Designing a minibinder against a Sulfuricurvum DUF2442 protein

This site on the DUF2442 domain-containing protein from Sulfuricurvum sp. posed a problem of mixed chemistry. Aromatic and aliphatic side chains lay among charged groups and exposed backbone, so a binder had to cover greasy surface without stranding polar atoms away from water. Every structure and binding outcome here was computed, and none came from a measurement.

Target sequence: MILEVTHATYLDGYNLKLVFNHTIERVVDLSHELDGEIFVPLHDMDYFKSFFIDCGTISWKNGADIAPEYLFFISQKVGEKVSEDEVEMENKVSGLYSLGNVG

Starting binder, 81 residues: GEEEENIIRYVVENGKIREVTEKEFREIAKKHGEDPKFTELLIKQARERRKRKGGKIVTQHLRLDYEKYKEDKEEFLKLVQ

A model of the two together, with the target as the first chain:
Amino acid sequence: MILEVTHATYLDGYNLKLVFNHTIERVVDLSHELDGEIFVPLHDMDYFKSFFIDCGTISWKNGADIAPEYLFFISQKVGEKVSEDEVEMENKVSGLYSLGNVG
Amino acid sequence: GEEEENIIRYVVENGKIREVTEKEFREIAKKHGEDPKFTELLIKQARERRKRKGGKIVTQHLRLDYEKYKEDKEEFLKLVQ
């Protein structure tokens, strides 16, 4: 079976609702995923909102896209995030660090 | 066999896009410590997407930082296998 994004809806900020394989709904936050050269135009919100589905994933006119597998891994199940008007997340420090690669 | 090897587009840590062959992608993933079974599954997925587009090269920005998402990696494996 092939994993495919079959539908995408803009929510707010850099959040999209994604449907994988017509049935699996996930929410992705791309705010931390747009720091590469090809993604720079996506910092303009109107440009970010201009996404479309091509070749089974979200894509932009400049050739940017993100692998469906990666979108799946970084997304959350719909309904796991109950904060419609609540606290964002626990007030805990995320241990964000870049994973160093050999080389 | 098919006559053409897929070109894999992947995003390196600094956000640049690199186009590599499937063979080169395997080598890069091995250097990053990725599970070779998972790497083969990513390549298989990319091949199948290309076939559905009539043999055209499909632009996919694959990333190699999957180890921090181990739970979703297992869910993904269940989904596609």

At the start, the binder's second helix ran along the target's N-terminus and Glu69, its third strand met target Asp65 and Ala67, and its third helix covered target Phe72 and Phe73.

The first variant, R63P, was predicted to be beneficial. Binder Arg63, in a loop, had formed a salt bridge and a hydrogen bond with target Glu33 and leaned on Tyr70, whereas proline made no lasting contact. Elsewhere, binder Lys53 and Lys56 gained salt bridges to target Glu4 and Asp54, so a stiffer loop may have seated the binder differently. This became the working design.

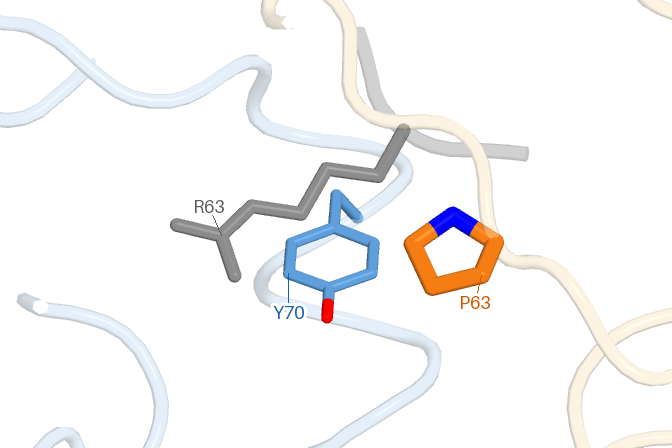
R63P near target Tyr70, with the old binder laid onto the new pose, the old side chain gray, the new one orange and target residues blue. In every panel, a dashed line is a polar contact in that particular model; the description keeps to bonds found in a majority of the models.

V58A was expected to hurt. The binder's loop valine had rested against target Cys55, Thr57 and Ala67, while alanine only grazed that area. A methyl group was probably too small to fill the space, and valine stayed.

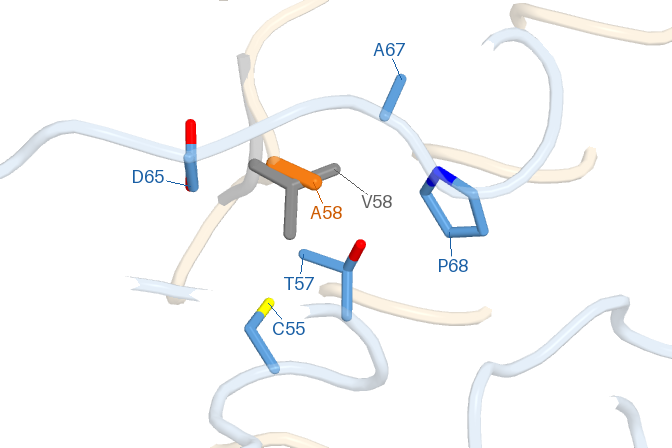
V58A overlaid near target Cys55, Thr57, Asp65, Ala67 and Pro68.

L79D was predicted to be strongly deleterious. Leu79, in the binder's third helix, had covered target Ile24 and Phe72. Aspartate merely brushed target Met1, and the binder shifted. A carboxylate is costly to strip of water, which likely made it a poor partner for this nonpolar patch.

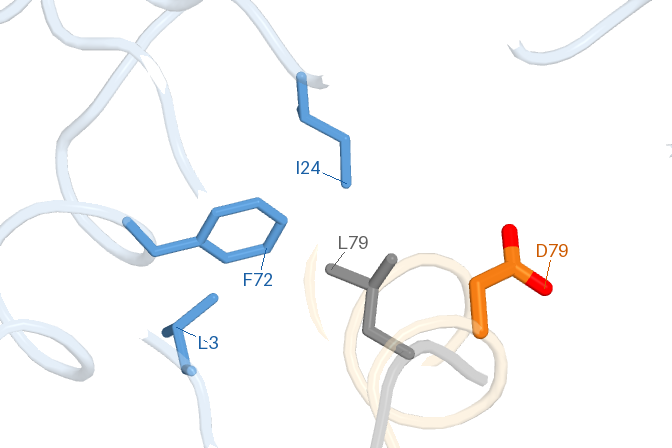
L79D with target Leu3, Ile24 and Phe72.

Together, H61W and D72L were expected to hurt. In the binder's third strand, tryptophan kept histidine's contact with target Tyr70 but lost Ile66. In the third helix, leucine still touched target Phe73 but gave up aspartate's salt bridge to Arg26. Either loss could have mattered, and neither swap was kept.

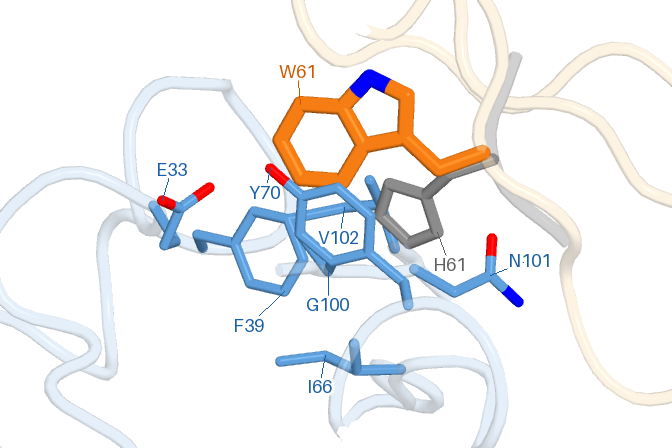
H61W among target residues including Glu33, Phe39, Ile66 and Tyr70.

The prediction for L64A with L79Y was deleterious. Shortening binder Leu64 removed its loop contacts with target Tyr70 and Phe73. Binder Tyr79 held on to target Ile24 but traded Phe72 for Leu3, and the second helix lost hydrogen bonds to the target's N-terminal backbone. The cost could not be assigned to one swap.

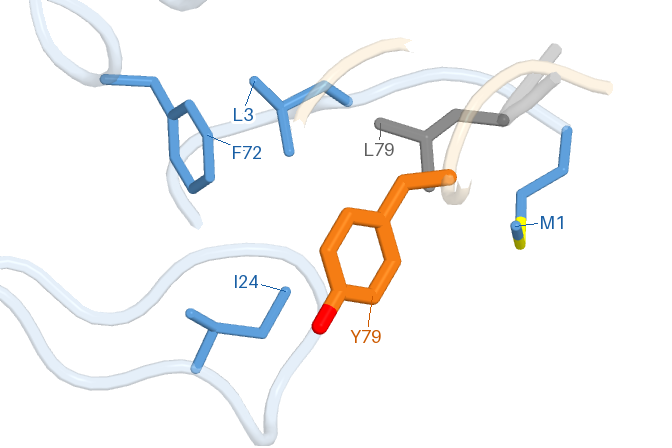
L79Y with target Met1, Leu3, Ile24 and Phe72.

A variant pairing Q45Y with D72S was expected to hurt. Gln45, in the binder's second helix, had hydrogen-bonded to the backbone of target Met1 and Leu3, as suits an amide that both donates and accepts. Tyrosine kept only the Met1 bond. Binder Ser72 exchanged the salt bridge with target Arg26 for a hydrogen bond to the Phe73 backbone. The pair was set aside.

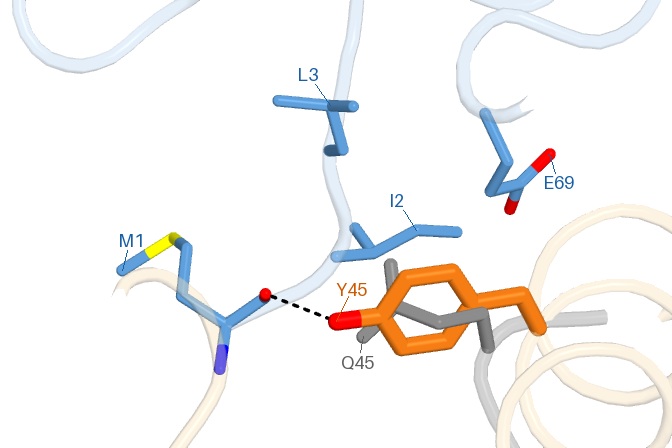
Q45Y with target Met1, Ile2, Leu3 and Glu69.

R9H, in the binder's first strand, was predicted to be deleterious. Arginine had only skimmed target Asp65, and histidine had no stable partner, while binder Arg49 and Val58 lost contact with target Cys55. Losing a long, positive side chain near an acid may have mattered, though the direct contact was too faint to settle this.

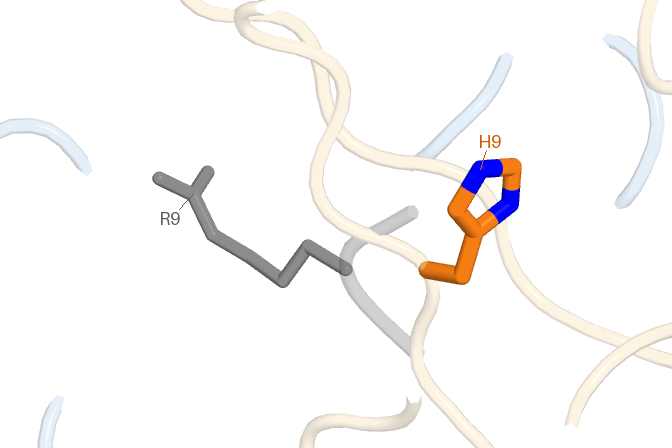
R9H in overlay, with no target residue near enough to draw.

Y10F came out neutral in the prediction. Neither ring at this first-strand position held a contact with the target, so the hydroxyl seemed dispensable. Binder Leu64 slipped off target Tyr70 and Phe73 without evident cost, and the working design kept its tyrosine.

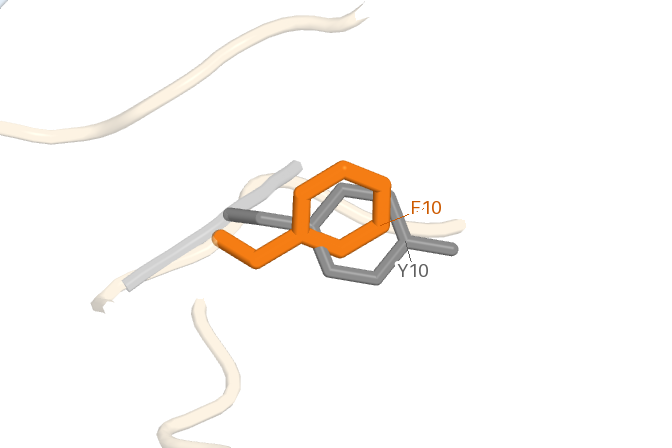
Y10F, with no target residue near enough to draw.

Combining I17M and V80L was expected to hurt. Methionine in the binder's second strand met target Ile38, as isoleucine had. At the end of the third helix, leucine reached target Ile2, where valine had only brushed Met1 and Leu3. However, binder Gln45 and Arg49 lost hydrogen bonds to that stretch of backbone, possibly through crowding, though the swaps were not tested separately.

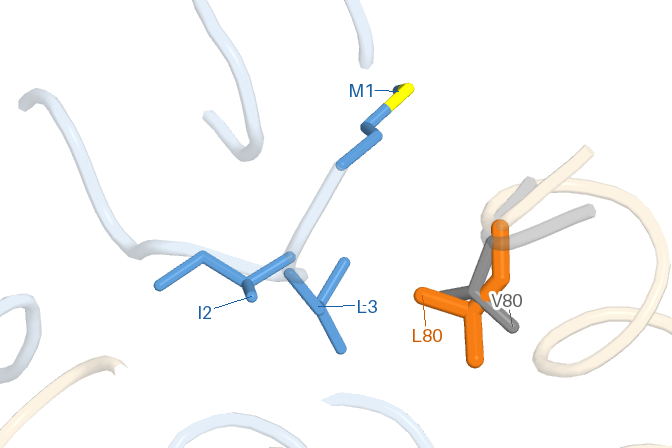
V80L with target Met1, Ile2 and Leu3.

L42D was predicted to be severely deleterious. Leu42, in the binder's second helix, had lain against target Glu69, and with aspartate the binder could not be placed reliably. Repulsion between the acids was a plausible cause, but there were no trustworthy new contacts to inspect.

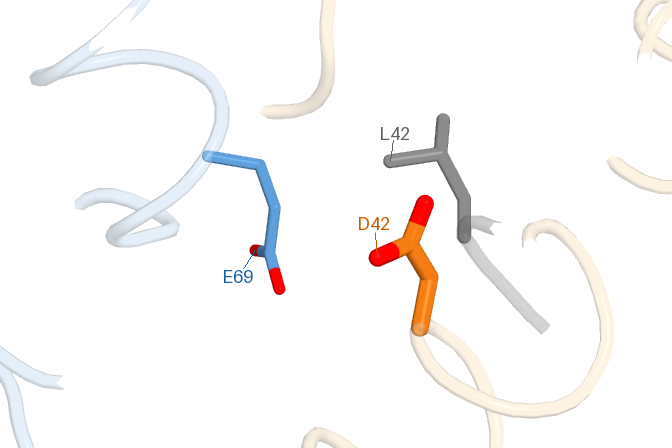
L42D beside target Glu69.

T39V with D72S was expected to help, and both entered the working design. Binder position 39, in the second helix, had no persistent target contact before or after. Binder Ser72 again replaced the salt bridge to target Arg26 with a hydrogen bond to the Phe73 backbone. Neither swap could be credited alone, but serine's presence here suggested that Q45Y had been the liability in the earlier pair.

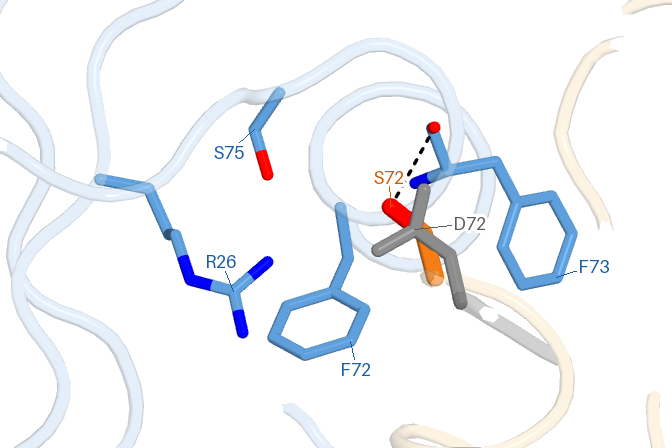
D72S with target Arg26, Phe72, Phe73 and Ser75.

K53Y was predicted to be beneficial and was carried forward. At the end of the binder's second helix, lysine had paired with target Glu4 and touched Cys55. Tyrosine hydrogen-bonded to Glu4 and lay across Cys55 and Gly56, while binder Arg52 took over the salt bridge. The ring probably covered this target loop better while leaving the acid with polar partners.

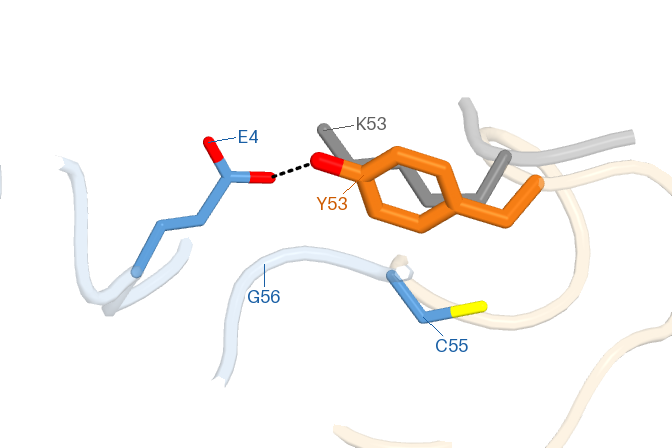
K53Y with target Glu4, Cys55 and Gly56.

For F76L, the predicted effect was neutral. In the binder's third helix, leucine preserved the contacts with target Leu3, Glu69 and Phe72 but did not reach Phe73. Nonpolar bulk appeared to matter more than aromaticity here. The working design retained phenylalanine.

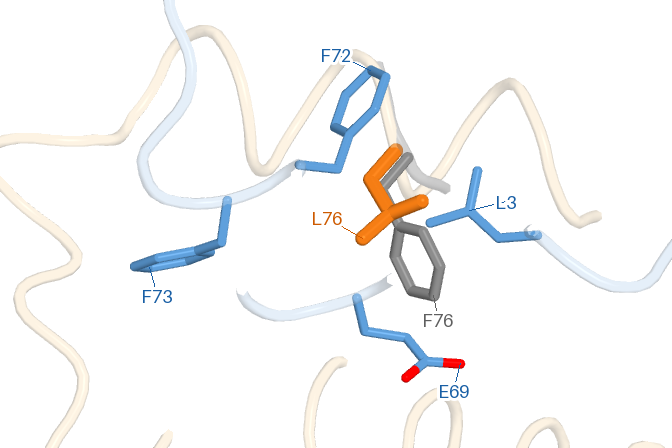
F76L with target Leu3, Glu69, Phe72 and Phe73.

L42K plus H61Y was expected to hurt badly. Binder Lys42 formed a salt bridge with target Glu69 in place of leucine's packing against Glu69 and Phe73. Binder Tyr61 met target Ala67 instead of Ile66 and Tyr70, and the whole binder sat differently. The swaps were confounded, but alongside L42D the result suggested that position 42 suited neither charge.

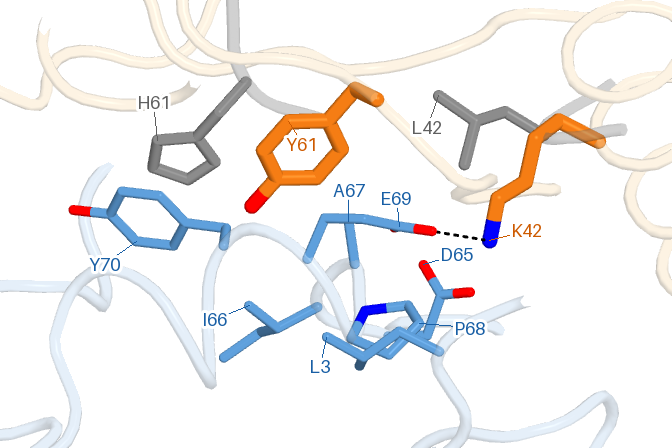
H61Y and L42K overlaid near target Leu3 and the stretch from Asp65 to Tyr70.

The variant carrying R52E and Y53F was predicted to be deleterious. Binder Glu52 put a negative charge beside target Glu4, where arginine had made a salt bridge. Binder Phe53 still covered target Cys55 and Gly56 but lacked the hydroxyl that had bonded to Glu4. Both swaps took a partner from that acid, and either could have been responsible.

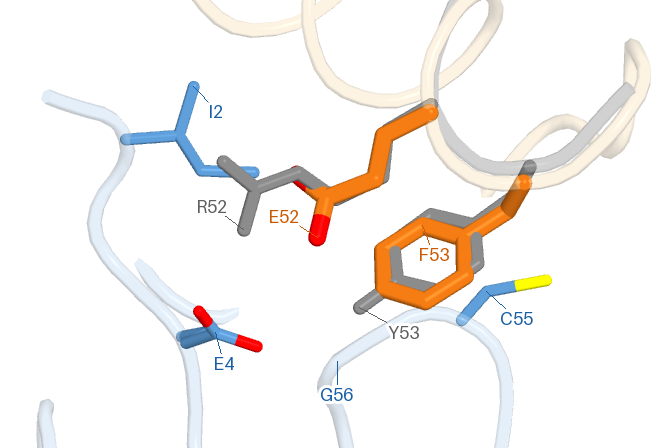
Y53F and R52E with target Ile2, Glu4, Cys55 and Gly56.

R9E with Y53K was expected to hurt greatly. Binder Arg9 by now formed a salt bridge with target Asp65, which glutamate turned into a meeting of like charges. The restored binder Lys53 kept none of tyrosine's contacts with target Glu4, Cys55 and Gly56. Earlier single swaps had favored arginine and tyrosine at these positions, so both changes probably contributed.

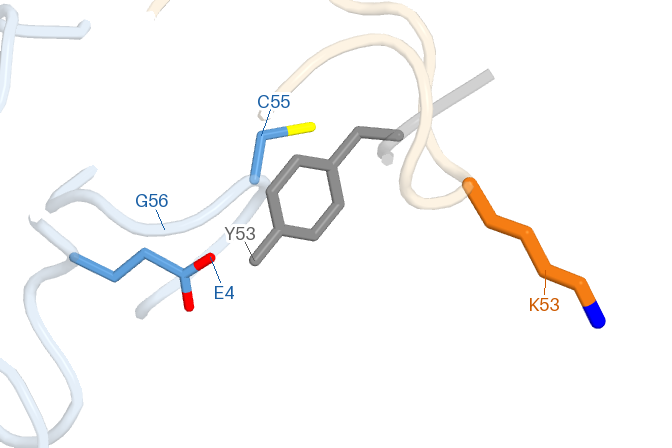
Y53K with target Glu4, Cys55 and Gly56.

The best design overall carried T39V, K53Y, R63P and D72S. It was predicted to be far better than the starting binder, with a confidently modelled interface.

Final binder: GEEEENIIRYVVENGKIREVTEKEFREIAKKHGEDPKFVELLIKQARERRKRYGGKIVTQHLPLDYEKYKESKEEFLKLVQ

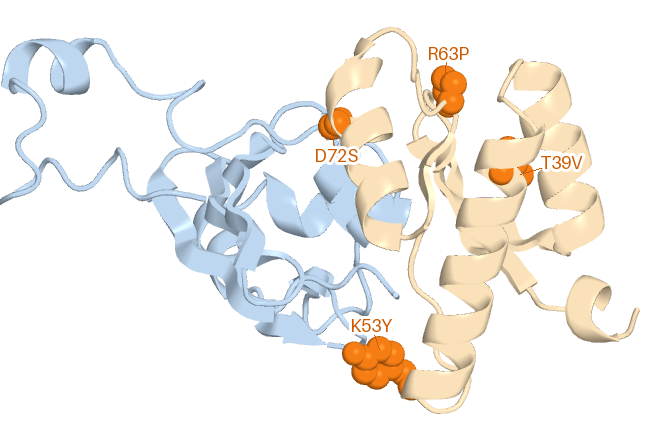
The final complex, with the target pale blue, the binder pale orange and the side chains changed from the start as orange spheres.

The predictions favored a nonpolar center, with binder Leu42 against target Glu69 and Phe73, phenylalanine or leucine at binder position 76, and binder Leu79 over target Ile24 and Phe72. Valine was preferred to alanine at binder position 58. Around this center, they favored binder Arg9 near target Asp65, and binder Arg52 and Tyr53 at target Glu4. They also leaned toward binder Gln45 on the target's N-terminal backbone, binder His61 against target Ile66 and Tyr70, and Ser72 together with Val39, although the evidence for these and for Arg52 came only from paired swaps. Proline suited binder position 63 despite having no steady partner. The changes to avoid, as modelled, were charge at binder position 42, an acid at 79, acids facing target Glu4 or Asp65, and probably added bulk that disturbed hydrogen bonds to the target's N-terminus.